# Interface mutations in a minibinder against the putative nucleotidase BH1399

The binder covers a surface of BH1399, a putative nucleotidase from *Halalkalibacterium halodurans*, where a helix bearing aromatic and acidic side chains is flanked by loops.

Target sequence: MTVRKQKRFGLDIDGTVTDPATFLPYLNEQFQKTLTLEDITDYDLTKSLGITSEEFWKWMEQHEQTIYKQAKKADGVDQVLEEWKQEHELIYITARASHLEEITKNWFEQQNLPFHHIELVGKHDKIEAIRTHEIDIFFEDKHDNAVAIAETFAIPVILMDTPYNRLPTPANVVRINHWTEAKAWVDEWLKRSGF

Starting 63-residue binder: MLNGKEAIAEKALKYLDEYSKENGLKYDKEELEKIDDSFELIKFVLKFFKEQGLPEQKDKIFQ

The two are predicted to dock like this:
Amino acid sequence: MTVRKQKRFGLDIDGTVTDPATFLPYLNEQFQKTLTLEDITDYDLTKSLGITSEEFWKWMEQHEQTIYKQAKKADGVDQVLEEWKQEHELIYITARASHLEEITKNWFEQQNLPFHHIELVGKHDKIEAIRTHEIDIFFEDKHDNAVAIAETFAIPVILMDTPYNRLPTPANVVRINHWTEAKAWVDEWLKRSGF
Amino acid sequence: MLNGKEAIAEKALKYLDEYSKENGLKYDKEELEKIDDSFELIKFVLKFFKEQGLPEQKDKIFQ
Repeated sequence: MTVRKQKRFGLDIDGTVTDPATFLPYLNEQFQKTLTLEDITDYDLTKSLGITSEEFWKWMEQHEQTIYKQAKKADGVDQVLEEWKQEHELIYITARASHLEEITKNWFEQQNLPFHHIELVGKHDKIEAIRTHEIDIFFEDKHDNAVAIAETFAIPVILMDTPYNRLPTPANVVRINHWTEAKAWVDEWLKRSGF
Repeated sequence: MLNGKEAIAEKALKYLDEYSKENGLKYDKEELEKIDDSFELIKFVLKFFKEQGLPEQKDKIFQ
């Protein structure tokens, strides 16, 4: 039996641990649309919604916290993270602003999702947090973040496939369709990494 | 999935920086650096232009 080396998993929250379609029911109701996730091929939702940036910004400011409180977790994520938590550190690194810390921690508790640390970096990029926590593998849904992390650290970046992130990626970005596929890939990677 | 507000905030910050340099205007960079919420960043920029007597500059931020 070999001694297993604990890994530090860096995870984005929105669109990675939460359902990437979280905002669509609210936006469809508000703006009288019937958009599905497959219709969202651009991260900028104002074009798909046919509204101005000002309308979008005002609506988001008014509703964002309620939507975060009611977000659904991504399909299959809880079983996978519970297994990894037993042997590895789970460190969430999120663009949510720091005042959302209580809402975010309460959501994890209500969803029965494990965590060791939640780092809310706000508008700042994730690079410093990833360096500070010495992250070994990162999970993201946003193309630009996945590429920036992969190019900076030479670590595997799991990119959760969605219509809005289907652009070319570096070799160390691994496109995954579902958390069960993520588990299979990561568990094999752990074996190769002496775990 | 909130890329729209982040994109607006990034545009607002870029426009503030460019406009201020071109027109010799000053803003409190230390205050701005402490703001980590996209909504508050946009409000900071809008407040700056309003206080300069330039409220119409919001149209460049939201275009």

Every structure and binding outcome described here is computed rather than measured. Each step mutates the best design so far, and only improvements are carried forward.

## The N-terminus and the helical contacts

Step 1 changes leucine 2 to aspartate in the binder's N-terminal loop, where leucine grazes target Phe23 and Tyr43. When this mutation is modeled, the complex is essentially unaffected. Asp2 lies near the like-charged target Glu64, a cost perhaps offset by new hydrogen bonds from binder Asn3 to target Tyr43.

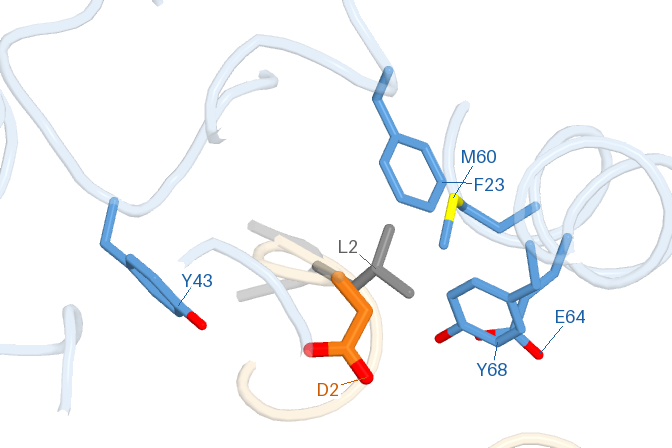
Leucine 2 (gray) to aspartate (orange), with target residues including Phe23, Tyr43 and Glu64 in blue. These views use one predicted model apiece and draw its polar contacts as dashes; a bond that most other predictions lack is treated as absent in the text.

Step 2 changes lysine 5 to tyrosine in helix 1, where lysine forms a salt bridge with target Glu64. The resulting binder is predicted to grip less firmly than the starting design. Tyr5 hydrogen-bonds to target Glu64 and contacts Trp57, Met60 and Ala97, but the pose shifts and binder Asp36 loses its hydrogen bonds to target Ser98. The polar losses probably outweigh the added packing.

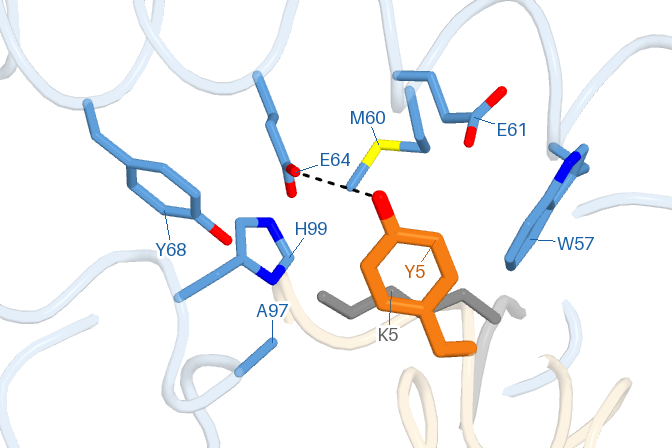
Lysine 5 to tyrosine, with target Trp57, Met60, Glu64 and Ala97.

Step 3 combines methionine 1 to isoleucine, aspartate 36 to glutamate and lysine 43 to asparagine. The Met1 backbone hydrogen-bonds to target Tyr43, loop residue Asp36 bonds to target Ser98 and Lys123, and Lys43 in helix 3 touches target Trp57 and pairs with Glu61. Against the starting design, the variant ranks far lower for predicted binding. No reliable pose emerges; disrupted polar contacts are a plausible cause, but no single mutation can be blamed.

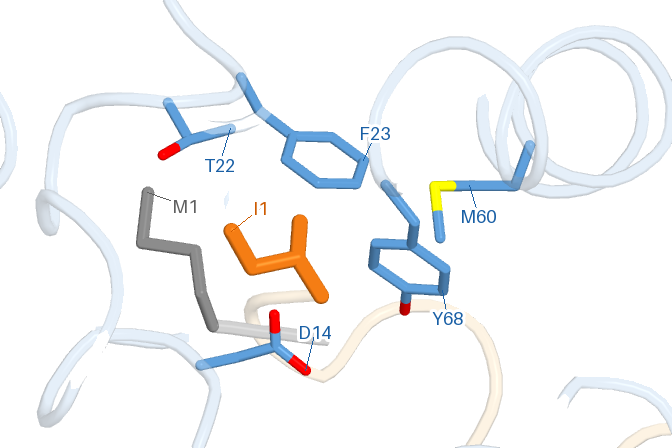
Methionine 1 to isoleucine, with the earlier binder superposed on the new pose beside target Asp14, Phe23 and Tyr68.

Step 4 changes phenylalanine 39 to lysine in helix 3, where the ring rests against target Trp57, Met60, Glu61 and Glu64. This mutation is expected to be highly detrimental to binding. The binder can no longer be placed with confidence, suggesting that this patch needs a nonpolar partner despite its glutamates.

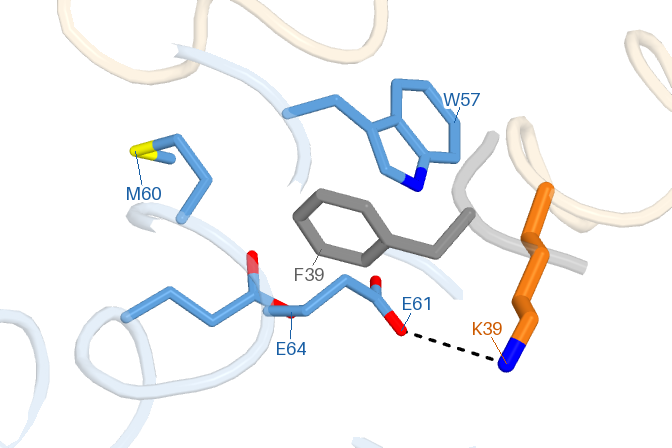
Phenylalanine 39 to lysine, with target Trp57, Met60, Glu61 and Glu64.

## The surfaces around target Phe23 and Trp57

Step 5 changes asparagine 3 to phenylalanine, at a loop position that only brushes target Tyr43. In the model, the complex is stabilized, and the mutation is retained. Phe3 settles against target Phe23, Tyr43 and Leu45, probably burying hydrophobic surface that the small amide leaves exposed.

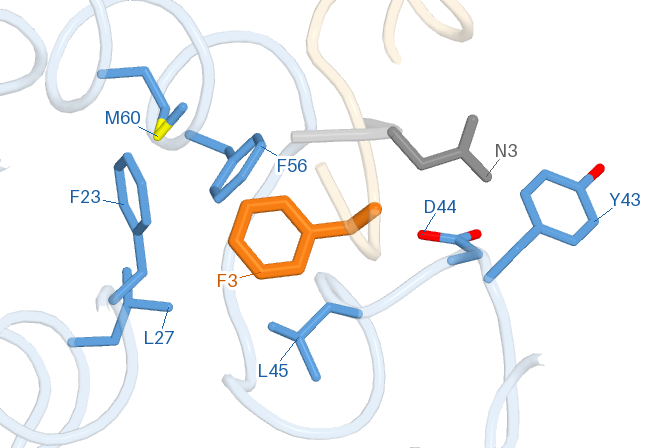
Asparagine 3 to phenylalanine, with target Phe23, Tyr43 and Leu45.

Step 6 changes isoleucine 8 to phenylalanine in helix 1, where isoleucine contacts target Ser53 and Trp57. This yields a binder predicted to hold much less firmly than the best design so far. The ring additionally reaches target Thr46 and Phe56, but binder Phe62 leaves target Glu54 and Trp57, and binder Asp37 loses its hydrogen bond to target His99. The extra bulk may pry these contacts apart.

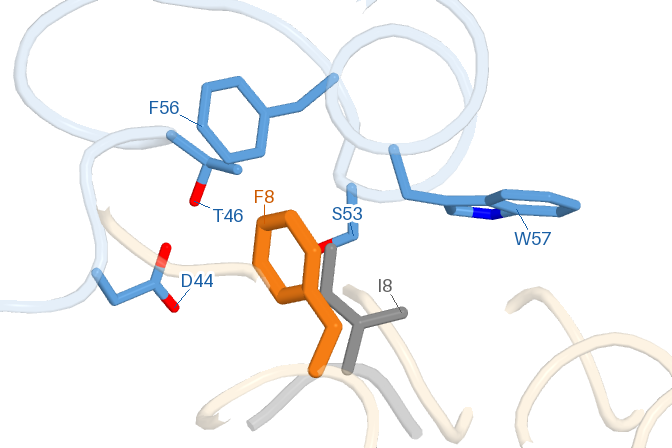
Isoleucine 8 to phenylalanine, with target Thr46, Ser53, Phe56 and Trp57.

Step 7 combines glutamate 33 to aspartate in helix 2 with serine 38 to proline and isoleucine 42 to methionine in helix 3. Glu33 skims target Lys123 and His124, Ser38 has no consistent partner, and Ile42 contacts target Trp57. Benchmarked against the best design so far, the variant ranks higher for predicted binding, and all three mutations are kept. Asp33 remains peripheral, while target Trp57 meets binder Met42, Lys5 and, lightly, Pro38. A better fit around the tryptophan is plausible, although this step cannot apportion credit.

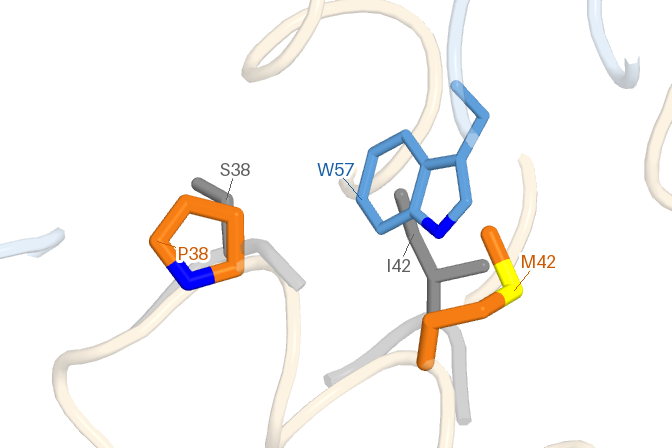
Isoleucine 42 to methionine and serine 38 to proline, with target Trp57.

Step 8 combines phenylalanine 3 to serine, glycine 4 to serine and phenylalanine 62 to tyrosine. Beforehand, Phe3 lies against target Leu45 and Phe56, Gly4 grazes target Tyr43 and Phe56, and Phe62 in helix 4 covers target Ser53, Glu54 and Trp57. Together, the mutations are predicted to be strongly detrimental. The serines hydrogen-bond along the target loop from Tyr43 to Leu45, and Tyr62 keeps the old contacts. The new bonds may not repay the loss of the Phe3 ring, though that change is not isolated.

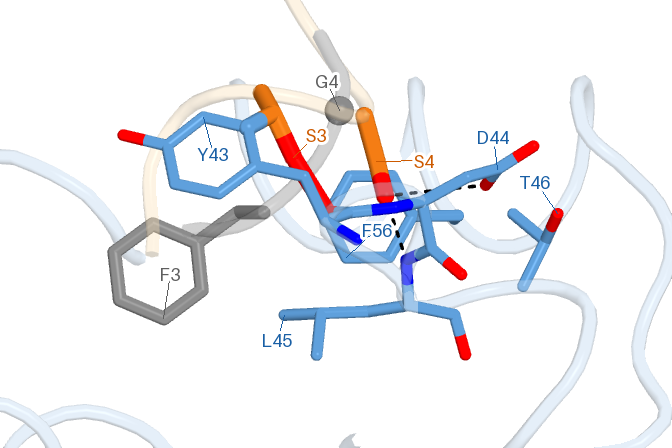
Phenylalanine 3 to serine and glycine 4 to serine, with the earlier binder superposed on the new pose beside target Tyr43, Asp44 and Leu45.

Step 9 changes lysine 5 to phenylalanine, where lysine now touches target Trp57 as well as pairing with Glu64. When modeled, the complex is about as stable as before. Phe5 contacts target Trp57 and Met60, apparently trading the salt bridge for packing of similar value, and lysine stays.

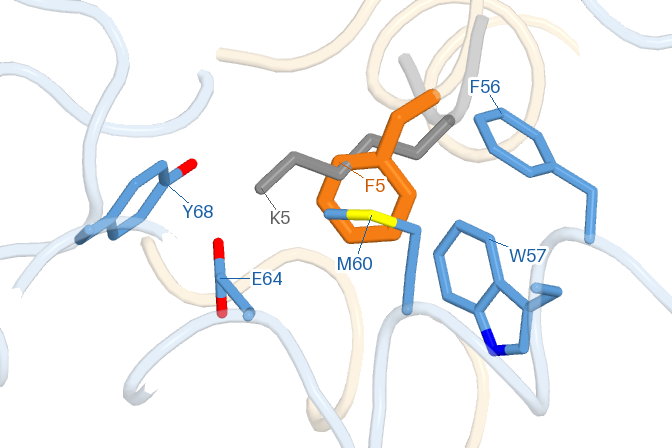
Lysine 5 to phenylalanine, with target Trp57, Met60 and Glu64.

Step 10 changes leucine 2 to tyrosine, where leucine makes only glancing contact with target Tyr43. The binder is predicted to grip about as firmly as the best design so far. Tyr2 hydrogen-bonds to the backbone of target Asp14 and Gly15 and touches Phe23, while binder Asp36 leaves target Gly122. These contacts do not clearly explain the absence of a gain.

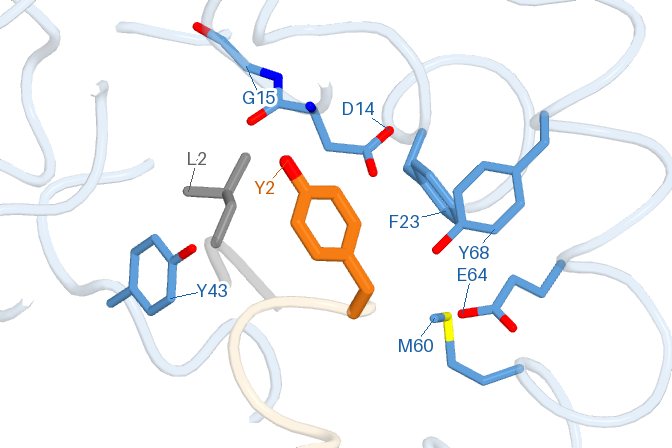
Leucine 2 to tyrosine, with the earlier binder superposed on the new pose beside target Asp14, Gly15 and Phe23.

## Helix 3 and the interface edges

Step 11 changes methionine 42 to isoleucine, restoring the original residue against target Trp57. Compared with the best design so far, the variant ranks far lower for computed binding. Ile42 still touches the tryptophan, but binder Lys5 and Ile8 no longer do. In this background, flexible methionine probably accommodates its neighbors better than branched isoleucine.

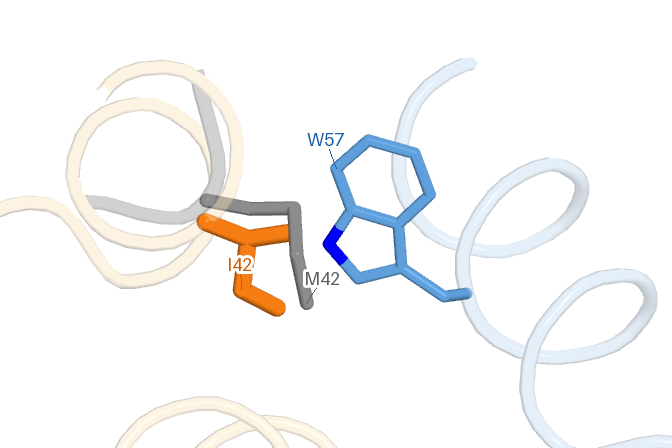
Methionine 42 to isoleucine, with target Trp57.

Step 12 again changes leucine 2 to aspartate, with leucine still only brushing target Tyr43. The mutation is predicted to benefit binding and is retained. Asp2 merely skims target Phe56 and Met60, but backbone hydrogen bonds now join binder Met1 to target Asp14 and binder Phe3 to target Leu45. Met1 also reaches target Tyr164. The benefit seems to come from reseating the loop and, given step 1, to depend on mutations acquired since.

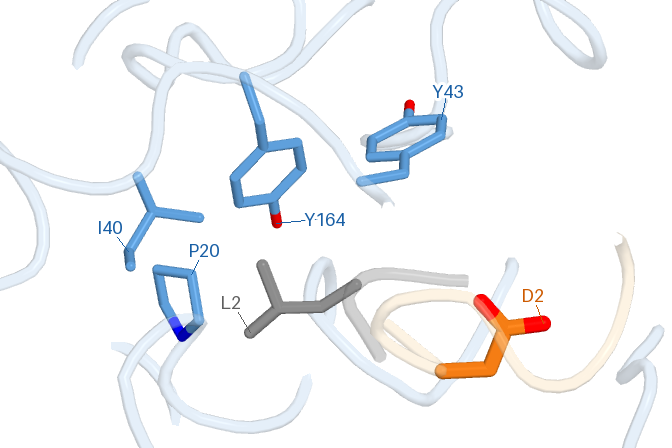
Leucine 2 to aspartate, with target Pro20, Ile40, Tyr43 and Tyr164.

Step 13 changes aspartate 33 to glutamate, at a position marginally touching target Lys123 and His124. The modeled complex is essentially unaffected, so aspartate stays. Although binder Phe3 loses its backbone bond to target Leu45, Glu33 makes the same faint contacts, suggesting that side-chain length matters little here.

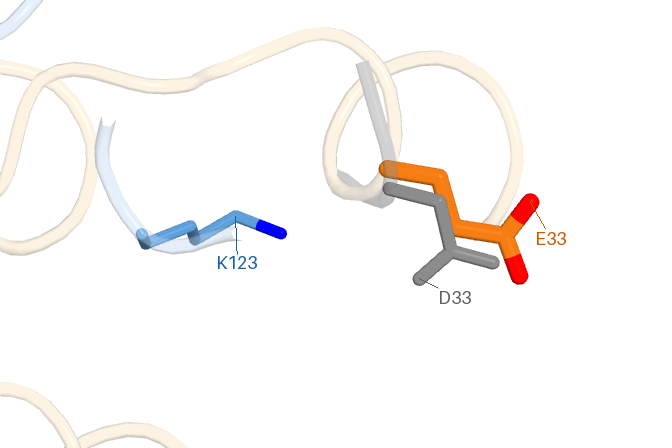
Aspartate 33 to glutamate, with target Lys123.

Step 14 changes phenylalanine 3 to aspartate, where the ring sits among target Phe23, Leu45 and Phe56. This yields a binder expected to grip less firmly than the best design so far. Asp3 instead touches target Tyr43 and forms a salt bridge with Lys142, while binder Met1 loses its backbone bond to target Asp14. The charge pair apparently cannot replace the hydrophobic packing.

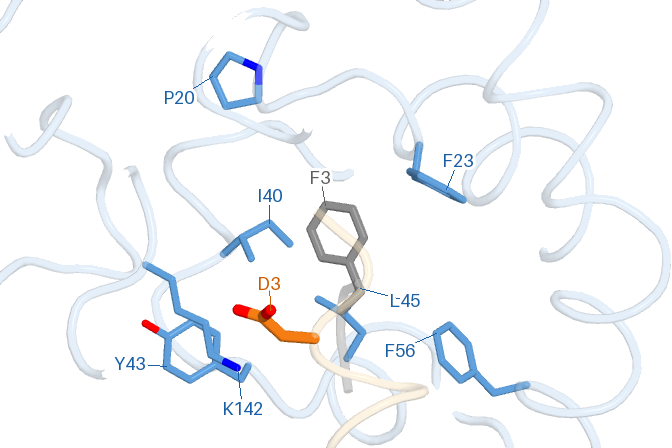
Phenylalanine 3 to aspartate, with target Phe23, Leu45, Phe56 and Lys142.

## The whole interface

The best design overall comes from step 12 and carries Asp2, Phe3, Asp33, Pro38 and Met42. It ranks far above the start for predicted binding, with a confidently modeled interface.

Final sequence: MDFGKEAIAEKALKYLDEYSKENGLKYDKEELDKIDDPFELMKFVLKFFKEQGLPEQKDKIFQ

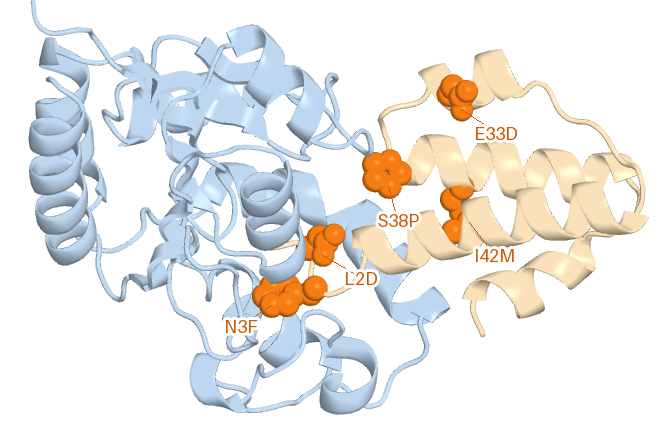
The final complex, with the target pale blue, the binder pale orange and side chains that differ from the start as orange spheres.

The predictions favor nonpolar packing around target Trp57, supplied by binder Phe39, flexible Met42, moderately sized Ile8 and Phe62. They also favor a ring at binder position 3, against target Phe23, Leu45 and Phe56. Aspartate at position 2 helps only in the later background, while position 33 accepts either acidic residue.

The favored design keeps hydrogen bonds from binder Asp36 and Asp37 to target Ser98 and His99. It also keeps salt bridges from binder Lys5, Glu6, Lys43 and Lys58 to target Glu64, Lys142, Glu61 and Glu54, respectively, although most of these polar contacts are not tested individually.

The models disfavor replacing Phe3 with aspartate or Phe39 with lysine, enlarging position 8 to a ring, placing tyrosine at position 5, and returning position 42 alone to isoleucine. Added local contacts bring no predicted gain when they displace too much of the existing interface.